Minibinder variants against RimM

The target was ribosome maturation factor RimM.

Target sequence: MTDSPEETTVRVAVGRITRAHGVHGEVGVQVRTDDPDRRFAAGAVLTTDTGVTLTVQRTRWHSGRLLVRFAGIDDRTTAEDLRGRVLFAEVDERVRPEDPEEYYDYQLIGMRVETVTGQEIGVVREVLHLPGQDVLAIERSADGDAFVPFVAALVPEVDVDQRRLRIDPPPGLLEL

Starting binder sequence: RSEAELLYRFAVRIARLLPDYDRIVEVEVLPAGGGYIFVFSYYERDGRLIKIPRFATEEEVRR

Binding was never measured, and every structure and outcome described here came from computational prediction.

The first mutant changed binder Leu30 to Phe and Arg54 to Met, and it scored below the starting design, which remained the baseline (the best design so far). On the binder's first strand, Leu30 had rested against target Gly172 and Leu173, whereas Phe30 met Pro170 instead. On the third strand, Met54 kept the arginine's contact with target Gln133 and added Leu130. That extra nonpolar contact apparently did not make up for what the pair cost.

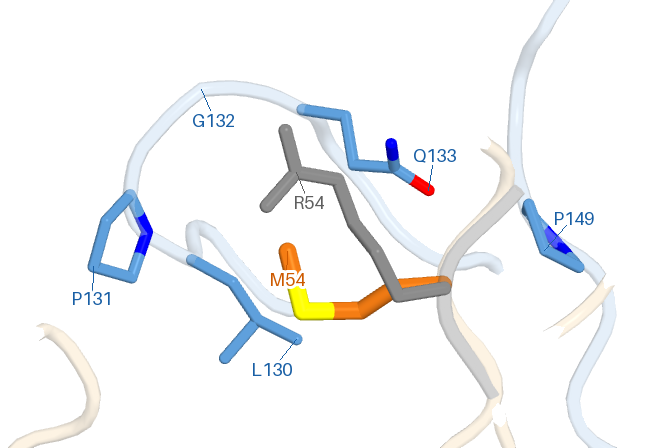
Binder Arg54 (old side chain, gray) to Met (new side chain, orange), with target Leu130, Pro131 and Gln133 in blue. Each close-up shows one of several predicted models, with close polar atoms joined by dashes; the text counts only contacts that most of the models share.

With Ile37 to Tyr and Arg54 to Phe, predicted affinity fell sharply. Ile37, on the second strand, had sat among target Leu154, Pro170 and Leu173. The mutant could not be placed reliably on RimM, so there were no new contacts to read. Tyrosine may have been too bulky for that nonpolar patch, but its effect could not be separated from that of Phe54.

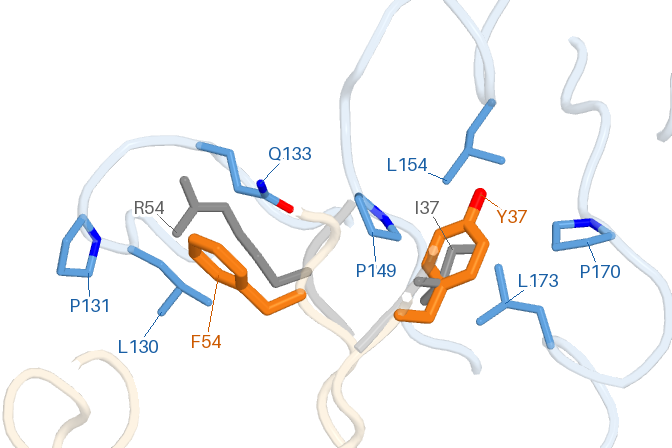
Binder Ile37 to Tyr and Arg54 to Phe, with target Gln133, Leu154, Pro170 and Leu173.

Glu28 to Val together with Ile52 to His was predicted to be harmful. Glu28, on the first strand, had only grazed target Leu176, and valine made no lasting contact. On the third strand, Ile52 had lain against target Phe147, while His52 met Leu130 instead. Binder Pro53 also lost target Leu173, although Leu30 gained Pro170. The more polar histidine was plausibly a poorer partner for the Phe147 ring.

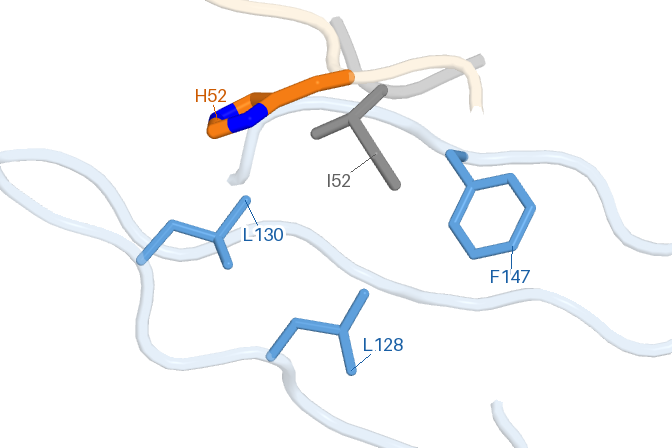
Binder Ile52 to His, with target Leu128, Leu130 and Phe147.

The mutant carrying Ala32 to Leu and Arg54 to Ser scored far below the baseline. Ala32, in a loop, had touched target Pro170, and Arg54 had lain along Gln133. No dependable arrangement of the complex emerged for the mutant. Serine may have been too short to replace the arginine's packing, and leucine may have added crowding.

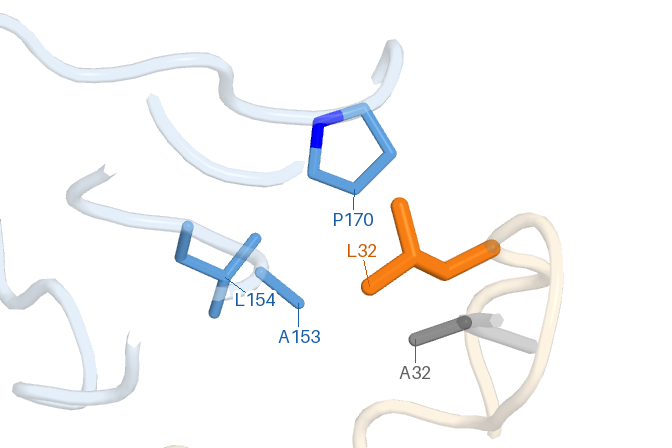
Binder Ala32 to Leu, with target Ala153, Leu154 and Pro170.

When Gly33 to Pro was combined with Arg54 to Tyr, predicted affinity rose, and both mutations entered the baseline. Tyr54 still packed against target Gln133 and now formed a hydrogen bond to the backbone of Pro131. Pro33 brushed target Ala153, where glycine had made no stable contact, and may have stiffened its loop. Binder Leu18 gained target Leu130, while Leu30 lost Leu173 and Ala32 eased away from Pro170. The hydrogen bond offered a reasonable explanation, though the proline could have contributed too.

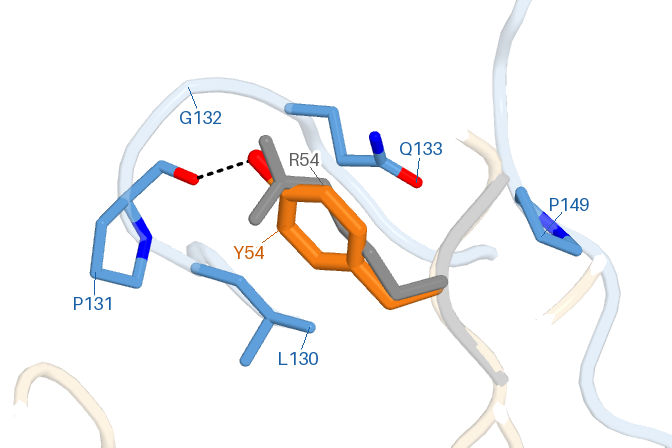
Binder Arg54 to Tyr, with target Pro131, Gly132 and Gln133.

Glu26 to Asp with Phe55 to Tyr made the modelled interaction stronger, and this mutant became the baseline. Position 26, on the first strand, had no persistent target contact in either form. On the third strand, Tyr55 did what phenylalanine had done: its backbone hydrogen bonded to target Gln133, and it packed against Pro149, Val151, Ala153 and Leu154. These unchanged contacts did not explain the gain.

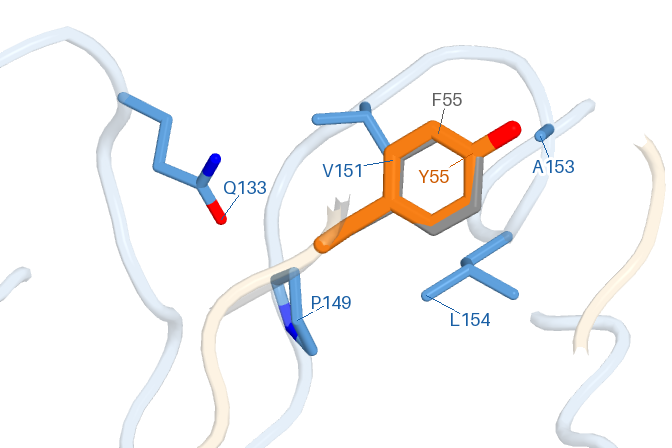
Binder Phe55 to Tyr, with target Gln133, Pro149, Val151, Ala153 and Leu154.

Ala32 to Val and Tyr54 to Gln were together predicted to be very harmful. Val32 pressed more closely on target Pro170 than alanine had, and binder Pro19 gained target Leu130. Gln54 stayed against target Gln133 but lacked the hydrogen bond to Pro131. Losing the tyrosine's ring and its bond may have outweighed the added packing.

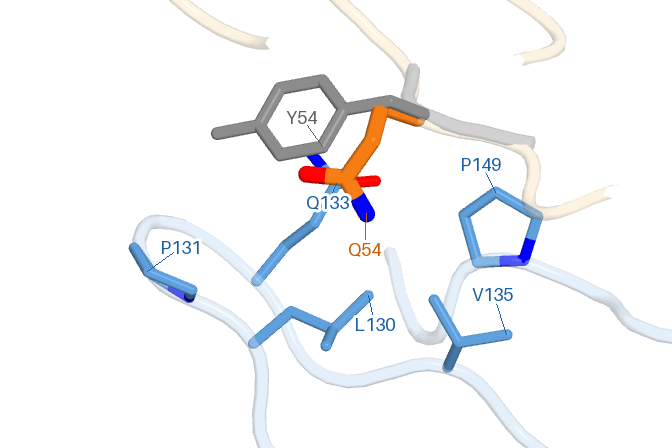
Binder Tyr54 to Gln, with the old binder laid onto the new pose near target Pro131 and Gln133.

After Val39 to Leu and Tyr54 to Pro, the modelled interaction became much weaker. Val39, on the second strand, had packed against target Leu176, whereas leucine only skimmed Gly172 and Leu173. Pro54 lost the bond to target Pro131 and made just glancing contact with Leu130 and Gln133. Proline lacks a backbone NH and generally fits strands poorly, so it may also have distorted this stretch of the binder.

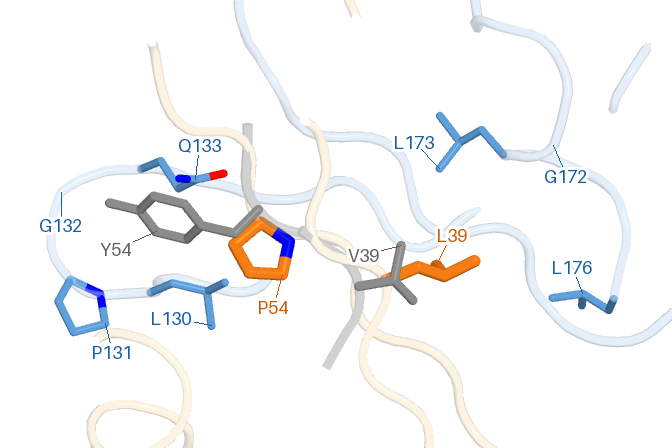
Binder Val39 to Leu and Tyr54 to Pro, with target Pro131, Gln133, Leu173 and Leu176.

Lys51 to Ala paired with Tyr54 to Arg scored below the baseline. Lys51, on the third strand, had leaned on target Leu176, while the short alanine only grazed Phe147. Restoring arginine at position 54 preserved the contact with target Gln133 but removed the bond to Pro131. Each mutation gave up an interaction, and either could have accounted for the decline.

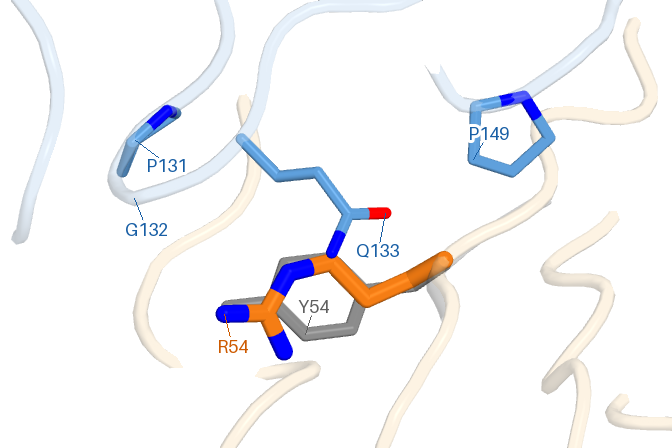
Binder Tyr54 to Arg, with the old binder laid onto the new pose near target Pro131 and Gln133.

The next mutant carried Ile52 to Trp and Pro53 to Ser, and its predicted affinity fell steeply. In the baseline, Ile52 contacted target Leu130 and Phe147, and Pro53 nestled among Val135, Phe147, Pro149 and Leu173. The prediction gave no trustworthy position for the mutant. A very large ring beside a small polar residue probably matched this hydrophobic surface poorly.

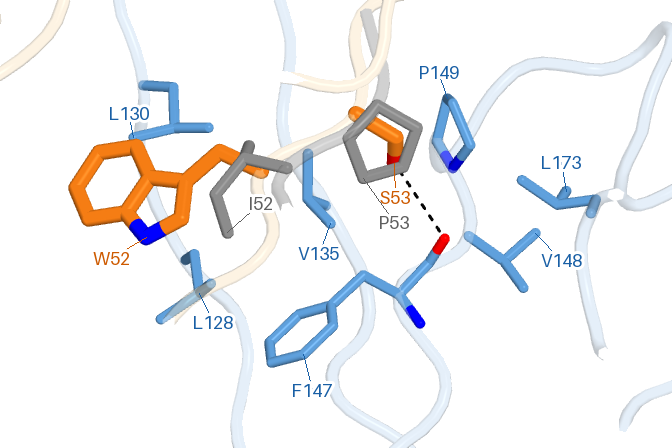
Binder Ile52 to Trp and Pro53 to Ser, with target Leu130, Val135, Phe147 and Pro149.

Changing Tyr54 to Asn and Tyr55 to Ala greatly weakened the modelled interaction. Asn54 lost the bond to target Pro131 and hardly reached Gln133 and Pro149. Ala55 retained the backbone hydrogen bond to target Gln133 and the contact with Pro149, but let go of Val151, Ala153 and Leu154. Binder Leu30 regained target Leu173. The backbone bond seemed insufficient once both aromatic side chains were gone.

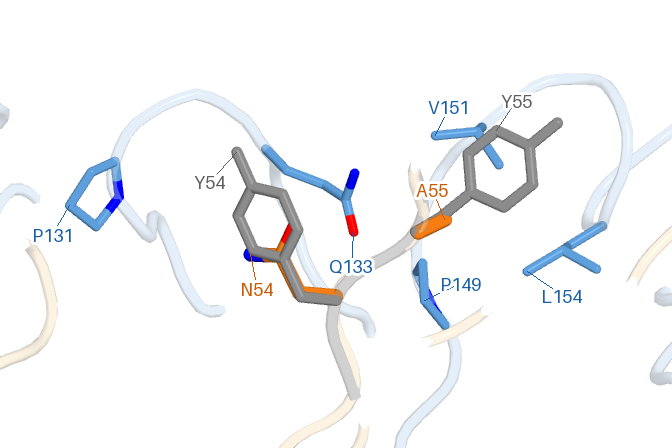
Binder Tyr54 to Asn and Tyr55 to Ala, with the old binder laid onto the new pose near target Gln133, Pro149, Val151 and Leu154.

Ala32 to Glu plus Tyr55 to Asn scored far below the baseline. Ala32 had lightly touched target Pro170, and Tyr55 had covered the patch around Val151 and Leu154. How the mutant would sit on RimM was left uncertain. Both mutations put polar groups where the target offered mostly nonpolar ones, a likely cost because such groups shed water reluctantly.

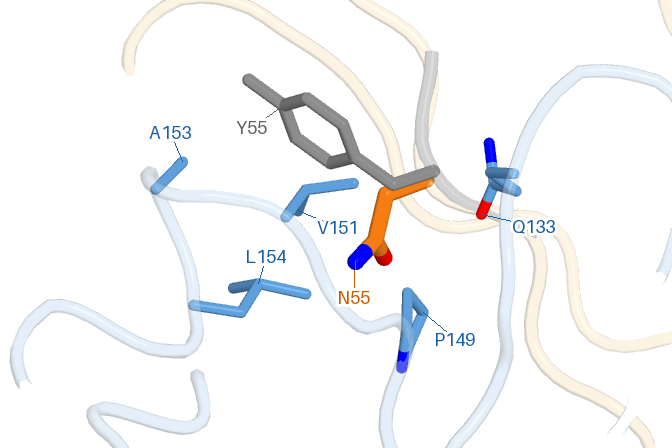
Binder Tyr55 to Asn, with the mutant laid onto the earlier design's pose near target Pro149, Val151 and Leu154.

With Ala32 to Val and Tyr54 to Ser, predicted affinity fell a long way. No convincing complex was obtained, so the fate of the contacts with target Pro170, Pro131 and Gln133 was unknown. Val32 had allowed a defined complex alongside Gln54, which suggested that the shorter serine held this region less well, although both mutants fared badly.

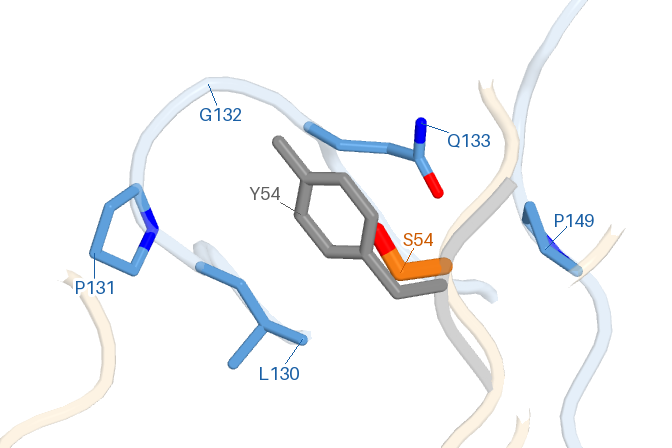
Binder Tyr54 to Ser, with target Pro131, Gly132 and Gln133.

Asp20 to Phe and Ile52 to Met were together predicted to be very helpful, and both were carried into the baseline. Met52 kept the isoleucine's contacts with target Leu130 and Phe147 and extended to Leu128 and Val135, while binder Pro53 gave up Val135. In a binder loop, Phe20 lightly touched target Leu130, where aspartate had made no lasting contact. The long, flexible methionine appeared to follow this hydrophobic surface better than branched isoleucine, but no mutant separated its contribution from that of Phe20.

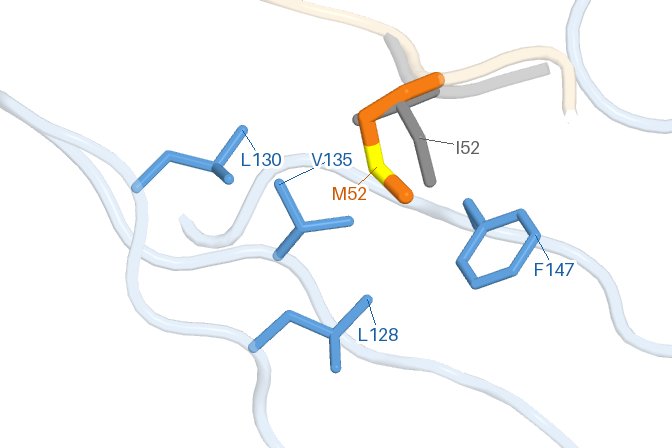
Binder Ile52 to Met, with target Leu128, Leu130, Val135 and Phe147.

Pro53 to Phe with Tyr54 to Asn left the modelled interaction far weaker. Pro53 had fitted among target Phe147, Pro149 and Leu173, and Tyr54 had engaged Pro131 and Gln133. The mutant's placement was too uncertain to interpret. Phenylalanine may have overfilled the proline's niche, and asparagine was probably too short to stand in for tyrosine.

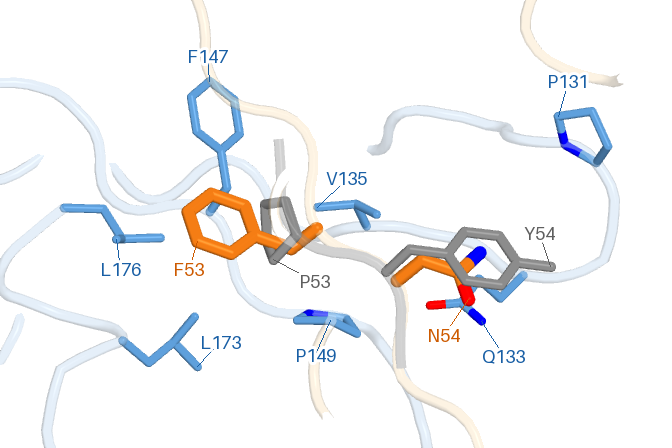
Binder Pro53 to Phe and Tyr54 to Asn, with the mutant laid onto the earlier design's pose near target Gln133, Phe147, Pro149 and Leu173.

Ile14 to Arg with Ile37 to Val was predicted to be harmless, scoring about level with the baseline, and was not kept. Val37 held on to target Pro170 but lost Leu154 and Leu173. In the first helix, Ile14 had made no regular target contact, whereas Arg14 hydrogen bonded to the backbone of Pro131. Binder Tyr54 lost its own bond to that residue, and Leu17 lost its packing there. Meanwhile, binder Pro19, Leu30 and Ala32 gained target Pro131, Leu173 and Pro170, respectively. The gains and losses may simply have cancelled.

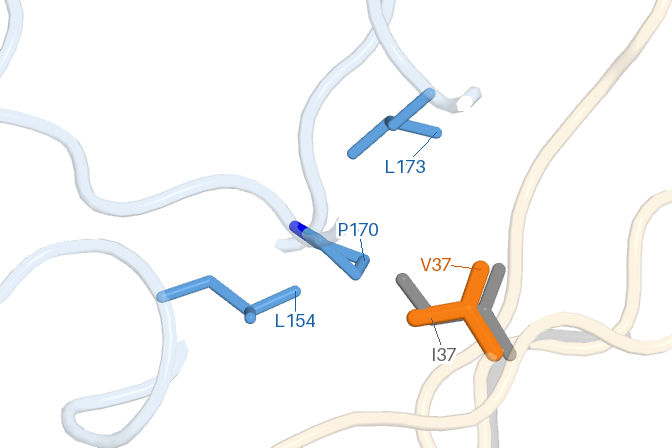
Binder Ile37 to Val, with target Leu154, Pro170 and Leu173.

The combination of Leu18 to Pro and Ala32 to Leu scored below the baseline. Leu18, in a loop, had grazed target Leu130 and Pro131, and proline reached only Pro131. Leu32 sat more firmly on target Pro170 than alanine had, but binder Tyr55 lost target Leu154. The larger side chain may have nudged the binder away from that patch, or proline may have reshaped its loop.

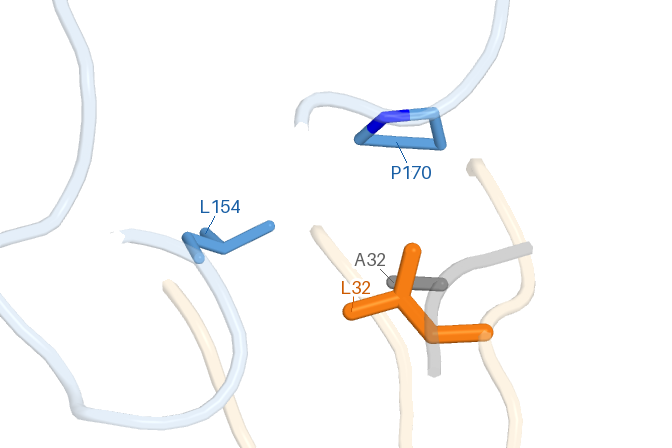
Binder Ala32 to Leu, with target Leu154 and Pro170.

The best design overall carried Asp20 to Phe, Glu26 to Asp, Gly33 to Pro, Ile52 to Met, Arg54 to Tyr and Phe55 to Tyr. It scored far above the starting design, and its interface was predicted with confidence.

Final binder sequence: RSEAELLYRFAVRIARLLPFYDRIVDVEVLPAPGGYIFVFSYYERDGRLIKMPYYATEEEVRR

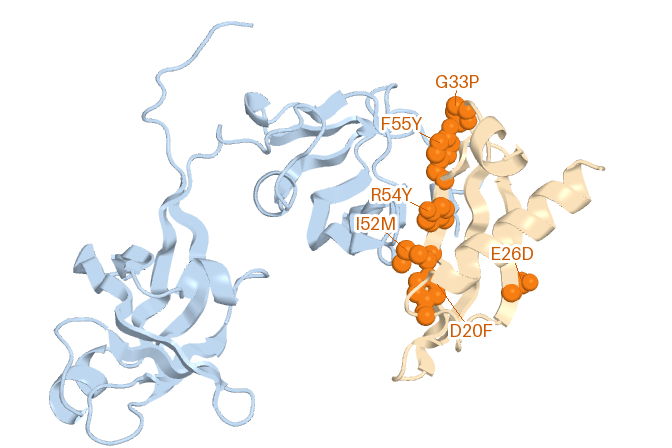
The whole final complex, with the target in pale blue, the binder in pale orange and the side chains that differ from the start as orange spheres.

The predictions favored a largely hydrophobic interface centered on binder positions 52 to 55. They preferred flexible, nonpolar methionine at 52 against target Leu128, Leu130, Val135 and Phe147, and compact proline at 53 beside Phe147, Pro149 and Leu173. Tyrosine suited 54, where it lay along target Gln133 and hydrogen bonded to the Pro131 backbone. At 55, an aromatic ring covered target Pro149, Val151, Ala153 and Leu154 while the backbone bonded to Gln133. Binder Leu17, Leu30, Ile37, Val39, Ile50 and Lys51 supplied the surrounding packing.

The predictions disfavored mutants that replaced Pro53 or Tyr54, shrank the side chain at 55, put histidine or tryptophan at 52, or added bulk at 30, 32, 37 or 39. Because every mutant carried two mutations, these preferences for single positions remained inferences.